The target is the HTH-type transcriptional repressor ComR from Planctomycetales, possibly just one domain of it.

Target: MTRGRPREFDEKKALEAALEVFWRKGYEGASCDELLSAMGLNAGSMYAAFGDKQALYDKAFELYCETVFSKGAAALDGPGTPLENVKAMIQGISDHMSSPECKGCFVGNTLIEFGAENKEIAEMARRVMKHFQTALEQKLKAAQESGELSENVAPTEMALFLVNMAQGLNVMARANAGKEAIQSITQTALAML

Starting minibinder: EARVKFFGAEFDSSQLRKLRRALNSGDYSEAAVNPLSFDPLFVRLLFRHAEKNGIDVSEFDDV

Predicted structure:
Amino acid sequence: MTRGRPREFDEKKALEAALEVFWRKGYEGASCDELLSAMGLNAGSMYAAFGDKQALYDKAFELYCETVFSKGAAALDGPGTPLENVKAMIQGISDHMSSPECKGCFVGNTLIEFGAENKEIAEMARRVMKHFQTALEQKLKAAQESGELSENVAPTEMALFLVNMAQGLNVMARANAGKEAIQSITQTALAML
Amino acid sequence: EARVKFFGAEFDSSQLRKLRRALNSGDYSEAAVNPLSFDPLFVRLLFRHAEKNGIDVSEFDDV
């Protein structure tokens, strides 16, 4: 007889465990046995709750997006000026990428693994990056309108550059470039604002 | 009445009603209320964010 916590609570914990495995190993690198072990489920229970491995990955990806959008929102909606809040978000990304056990950006990792394929998950990952680009562009425009940011900065082009730089930091972190290198790249980008 | 700040944008009651309708129907023709609200993932996360922060969005349950 199943001992009962509410299904919704147990499902979220299991999904968080799956996300951790996928984030560390990628889709192909995460075996079903490793996923089941981390989730504390048998195959039947995983299938009933989450579907197949791809469906599980997609749900884990959405859970990650909730986290990254919440962190982005905390920075962008923070107490500072528009420009200060953009800088806070960029510094937060840099701090994450500088951490000793950085697994990278799950959105960026998903694009690397699936981006050459016509898969719905790759398209969703592209849309997530577009959201960050759009939010940055709007904040940079606001900073420019208030006189905080030079009229010589092109908000659309700068937002694209910053998203590119953040994904470049992801690559540098996975290449073990080190905290000093990542912070130097970040400070160079911040100096352009 | 309800106002939600999320991801650098602000959404009022009229906008939230349109976005909840889009999410329920799958028809995003009315979702152009904000440059950020162009897909279902963002809209789902917006409402989840509102709920987590104690913002009452129950007035949109019946749209």
């Amino acid at each position: 007889m199943t001992r009962g916590r509410p299904r919704e609570f147990d499902e979220k914990k299991a999904l968080e465990a799956a996300l951790e495995v996928f984030w560390r190993k990628g889709y192909e690198g995460a075996s079903c046995d490793e996923l089941l072990s981390a989730m504390g489920l048998n195959a039947g229970s995983m299938y009933a709750a989450f579907g197949d491995k791809q469906a599980l990955y997609d749900k884990a990806f959405e859970l990650y997006c909730e986290t990254v959008f919440s962190k982005g929102a905390a920075a962008l909606d923070g107490p500072g000026t528009p420009l200060e809040n953009v800088k806070a978000m960029i510094q937060g990304i840099s701090d994450h990428m500088s951490s000793p056990e950085c697994k990278g950006c799950f959105v960026g990792n998903t694009l690397i693994e699936f981006g050459a394929e016509n898969k719905e998950i790759a398209e969703m990952a592209r849309r997530v990056m577009k959201h960050f680009q759009t939010a940055l562009e709007q904040k940079l425009k606001a900073a420019q309108e208030s006189g905080e940011l030079s009229e010589n900065v092109a908000p659309t082009e700068m937002a694209l550059f910053l998203v590119n730089m953040a994904q470049g930091l992801n690559v540098m972190a996975r290449a073990n470039a080190g905290k000093e290198a990542i912070q130097s790249i970040t400070q160079t980008a911040l100096a352009m604002l | 009445e309800a106002r939600v700040k999320f991801f650098g944008a602000e959404f009022d009651s009229s906008q939230l009603r349109k976005l909840r309708r889009a999410l329920n129907s799958g028809d995003y023709s009315e979702a152009a209320v904000n440059p950020l609200s162009f897909d279902p993932l963002f809209v789902r996360l917006l409402f989840r964010h509102a709920e987590k922060n104690g913002i009452d969005v129950s007035e949109f349950d019946d749209v």

All structures and binding effects here are model predictions, so experiments could show something different.

## Candidate 1: F38R

With F38R, the binder is predicted to bind less readily. Its loop residue F38 rests against target R127, K130 and H131, while the variant has no reliable pose. Arginine may be repelled by this positively charged patch.

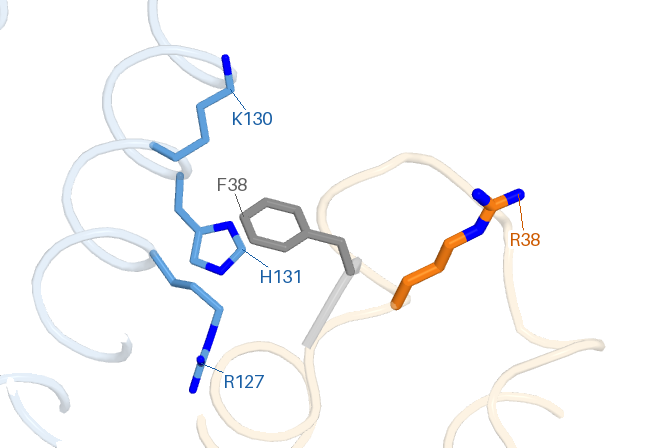
F38R near target R127, K130 and H131, with the old side chain gray, the new one orange and target residues blue. Each close-up shows one of several predicted models, with close polar atoms joined by dashes; a bond that most other predictions lack is treated as absent in the text.

## Candidate 2: L41S

Against the current lead, L41S sharply lowers predicted affinity. L41, in the binder's second helix, packs against target E62, C65 and M124. Serine gives no dependable pose, probably because it is too small and polar to replace that packing.

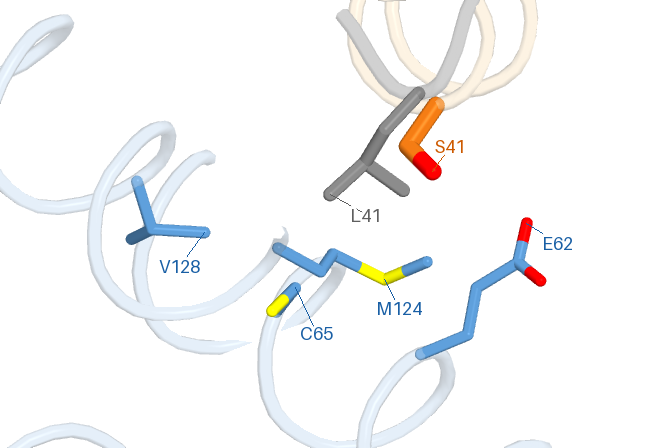
L41S overlaid on the earlier pose, with target E62, C65, M124 and V128.

## Candidate 3: F38Y/L41W

The mutations are F38Y/L41W, and the modelled hold is looser. Both residues grow, one beside target R127 and H131, the other beside C65 and M124. Crowding is plausible, but the pose is uncertain and neither mutation can be singled out.

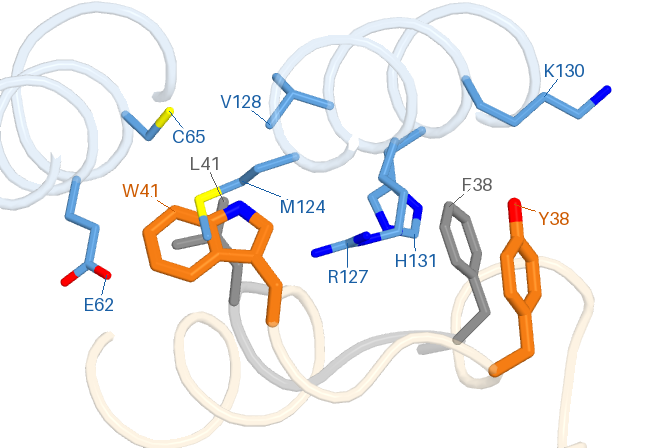
F38Y/L41W with target E62, C65, M124, R127 and H131.

## Candidate 4: F7L

For F7L, the predicted effect on binding is strongly unfavorable. The binder's loop residue F7 fills a largely hydrophobic pocket lined by target F69, G72, A73, L76, H131, F132 and A135. Leucine leaves the placement unresolved, suggesting that this pocket needs a larger, flatter side chain.

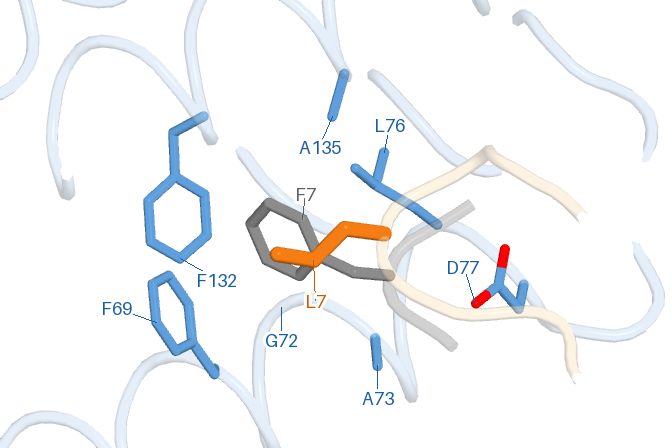
F7L with target F69, A73, L76, F132 and A135.

## Candidate 5: L41H

The L41H variant is expected to lose much of its affinity. No convincing pose emerges, and a rigid, polar imidazole probably substitutes poorly for leucine against target C65 and M124.

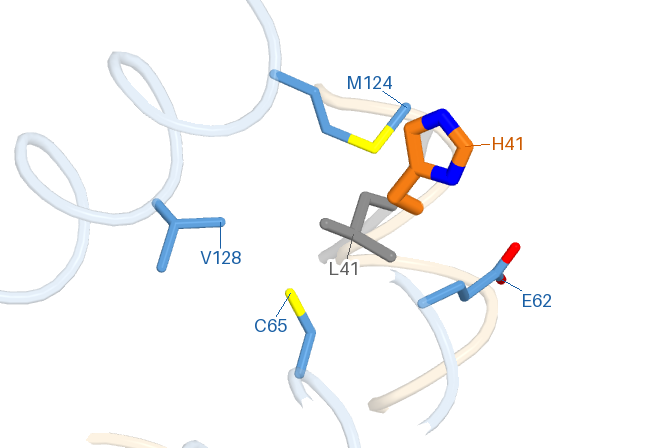
L41H overlaid on the earlier pose, with target E62, C65, M124 and V128.

## Candidate 6: K5Y/F7L

K5Y/F7L falls far below the current lead in predicted binding. K5, on the binder's first strand, only grazes target D77, and the variant cannot be placed reliably. F7L was already very costly alone, so all we learn about tyrosine is that it fails to compensate.

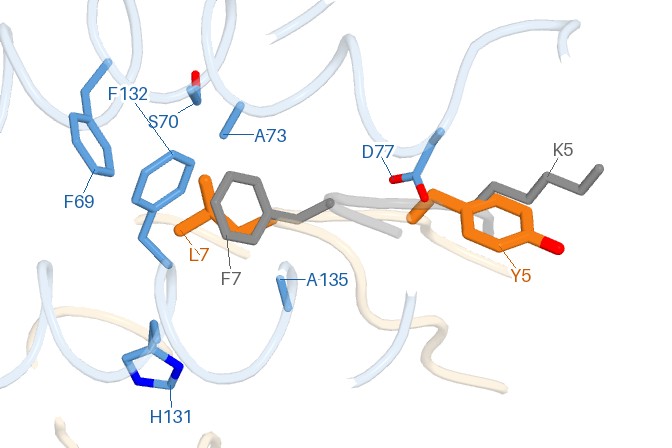
K5Y/F7L with target F69, A73, D77, H131 and F132.

## Candidate 7: F6H/L41R

Carrying F6H/L41R, the binder is predicted to bind far less readily. Its F6 originally lies against target A73, and L41 against C65 and M124. Both mutations make hydrophobic contacts polar, which may explain the uncertain pose, though their effects cannot be separated.

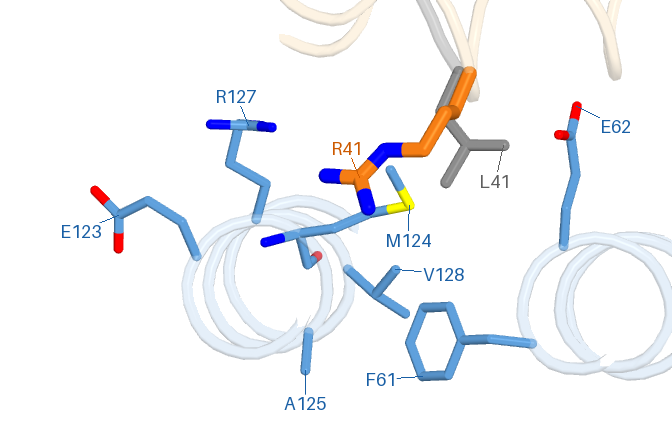
L41R overlaid on the earlier pose, with target F61, E62, M124, R127 and V128.

## Candidate 8: F6Y

Relative to the current lead, F6Y lowers computed affinity. Tyrosine keeps the packing against target A73, and the binder's F42 even picks up target F69. These contacts do not explain the drop.

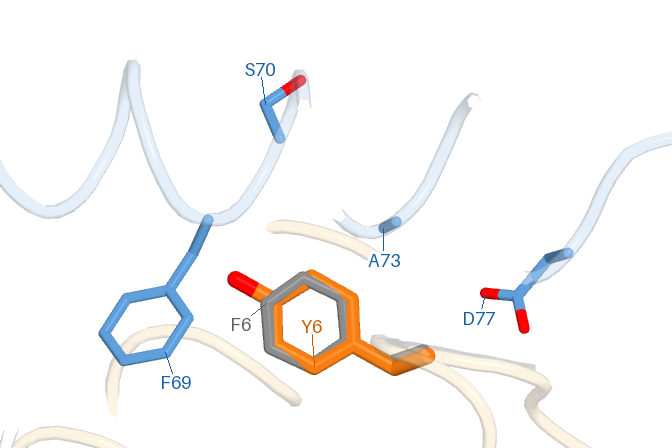
F6Y with target F69, S70, A73 and D77.

## Candidate 9: L36E/K52Y

Next is L36E/K52Y, and the modelled hold is much looser. The binder's L36 packs against target H131, T134 and A135, while its K52 forms a salt bridge with target E66. The variant has no trustworthy pose. Either charging a hydrophobic contact or removing the ion pair could be responsible.

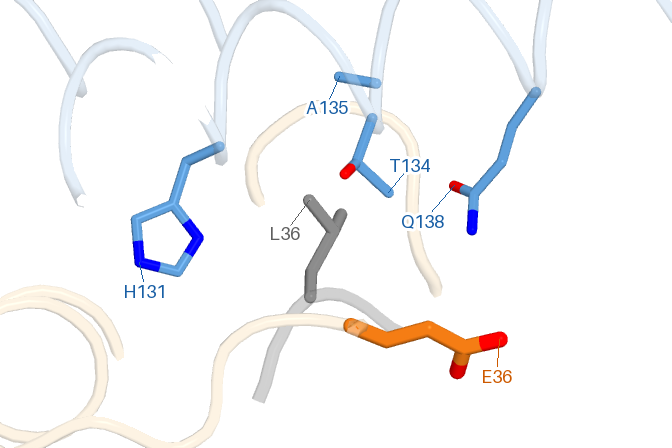
L36E with target H131, T134, A135 and Q138.

## Candidate 10: F7W

For F7W, the binding prediction is favorable. Tryptophan keeps contact with target F69, A73 and H131, but trades G72, L76, F132 and A135 for C65, S70 and V128. It retains the backbone hydrogen bond to target D77 and adds a hydrogen bond to S70. The indole's broad face and NH donor seem to suit a hydrophobic pocket with a polar edge.

Elsewhere, the binder's L41 gains target F61, its F6 leaves A73, and its L36 loses A135 and a backbone hydrogen bond to H131. F7W is carried forward in the current lead.

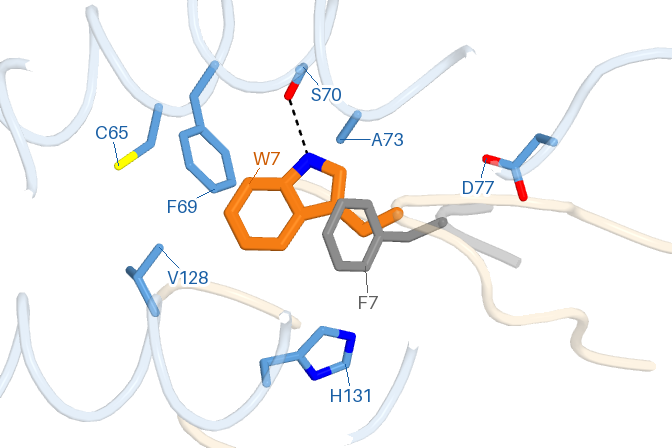
F7W with target C65, F69, S70, A73, V128 and H131.

## Candidate 11: L36F/S37D

The L36F/S37D variant is expected to gain affinity. Phenylalanine keeps leucine's contacts with target H131 and T134 and regains A135, while the binder's neighboring P35 settles against T134 and Q138. Binder residue 37 goes from brushing target H131 to brushing R127, whose charge complements aspartate.

Broader packing and better charge pairing could both contribute. The two mutations join the current lead together.

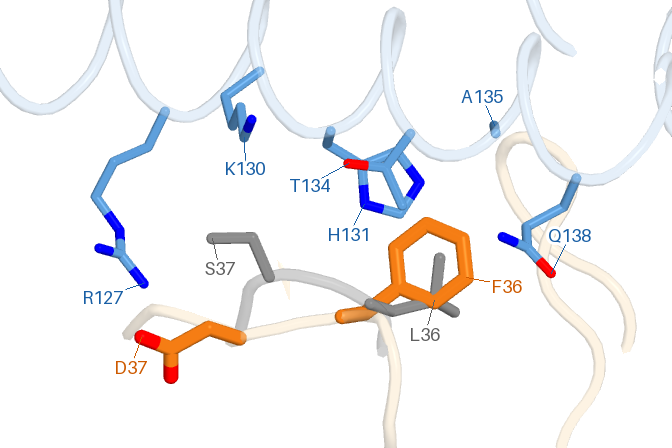
L36F/S37D with target R127, H131, T134, A135 and Q138.

## Candidate 12: F36Q/D37T

F36Q/D37T underperforms the current lead in predicted binding. Glutamine holds none of phenylalanine's contacts steadily, and threonine swaps a glancing contact with target R127 for a backbone hydrogen bond to H131. The binder's W7 loses its own backbone hydrogen bond to H131, and its P35 leaves Q138. The new bond apparently cannot offset these losses, though neither mutation is tested alone.

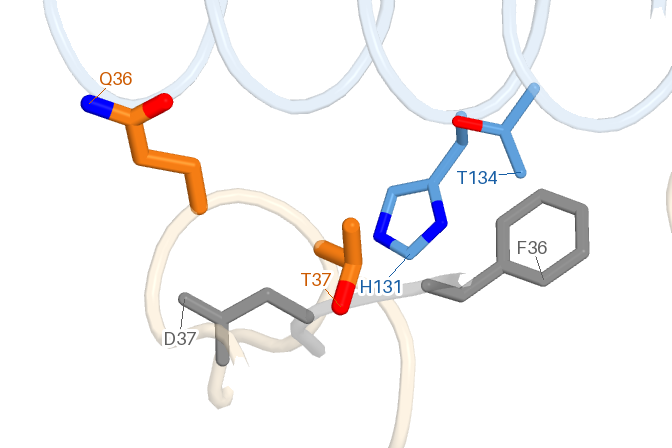
F36Q/D37T with target H131 and T134, the old binder overlaid on the new pose.

## Candidate 13: R20K/F38P

With R20K/F38P, the binder is predicted to bind more readily. Position 20, in its first helix, has no lasting target contact before or after. F38 by now only skims target H131, and proline makes no stable contact.

The contacts therefore do not explain the gain. Proline might stiffen the loop in a useful shape, but its effect is not isolated. Both mutations enter the current lead.

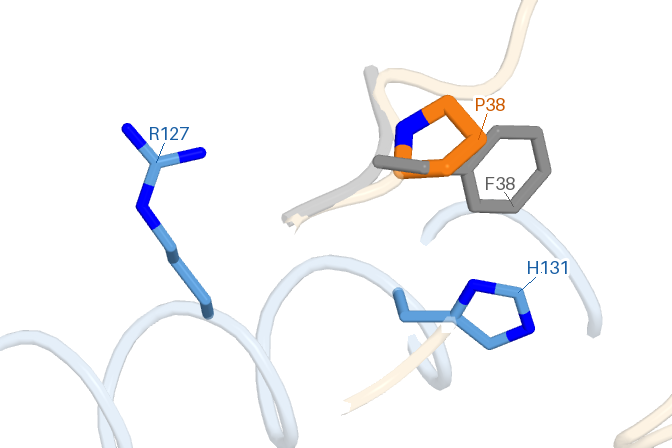
F38P with target R127 and H131.

## Candidate 14: L41F/R48Y

Taking the current lead as the baseline, L41F/R48Y greatly lowers predicted affinity. Phenylalanine adds target C65 and V128 to leucine's F61, E62 and M124. Tyrosine, also in the binder's second helix, replaces arginine's salt bridges to target E62 and E66 with packing against E66.

The binder's K52 also loses its bridge to E66, and its F6 and W7 lose backbone hydrogen bonds to target D77 and H131, respectively. Lost charge pairing, a bulky ring shifting the helix, or both could outweigh the extra packing.

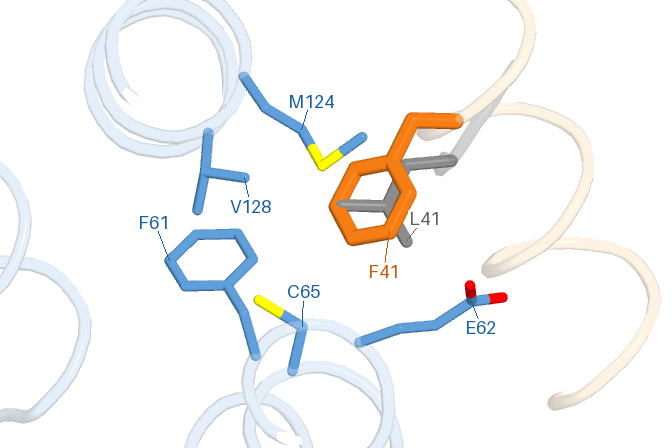
L41F with target F61, E62, C65, M124 and V128.

## Candidate 15: F6D

The mutation is F6D, and the modelled hold is much looser. In the current lead, F6 hydrogen bonds to target D77 through its backbone, while the variant has no settled pose. Aspartate may repel D77 or destabilize the binder's strand. Since tyrosine also fared worse here, a purely nonpolar ring may be preferred.

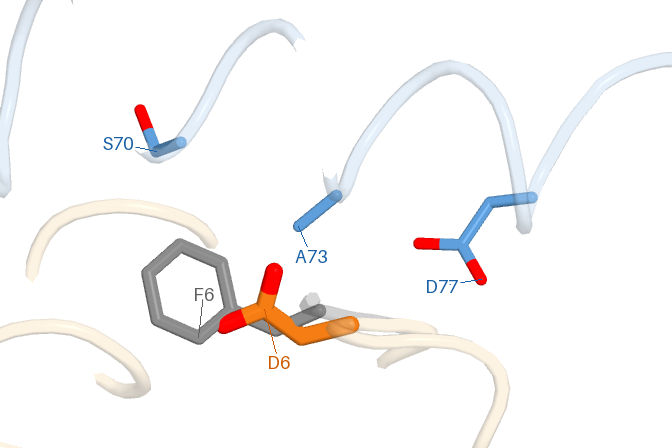
F6D with target S70, A73 and D77.

## What the predictions favor

The best design is candidate 13, carrying F7W/R20K/L36F/S37D/F38P. Its predicted binding is far better than the starting design's, and its interface is modelled with confidence.

Final minibinder: EARVKFWGAEFDSSQLRKLKRALNSGDYSEAAVNPFDPDPLFVRLLFRHAEKNGIDVSEFDDV

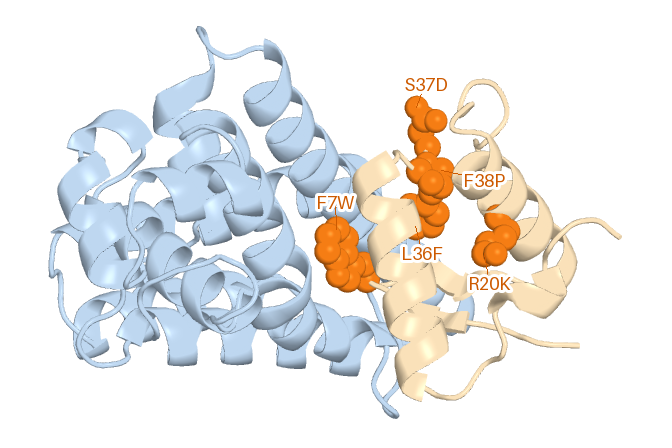
The final complex, with the target pale blue, the binder pale orange and the mutated side chains as orange spheres.

The predictions favor a large aromatic at binder position 7, with tryptophan packing against target F69, A73 and H131 and hydrogen bonding to S70. Binder residues 6 to 8 hold target D77 through their backbone. Position 36 appears to suit a hydrophobic ring against target H131, T134 and A135. Leucine remains the choice at 41, against target F61 and M124, since every variant replacing it fares worse.

Around this core, the favored design pairs charges: binder D37 now forms a salt bridge with target R127, while binder R44, R48 and K52 engage target E62 and E66. Position 38 can be proline, without touching the target.

The models argue against shrinking residue 7, putting serine or histidine at 41, adding polarity at 6, or placing arginine at 38. Polar residues at 36 and tyrosines at 48 or 52 also look risky, though that evidence comes only from paired mutations.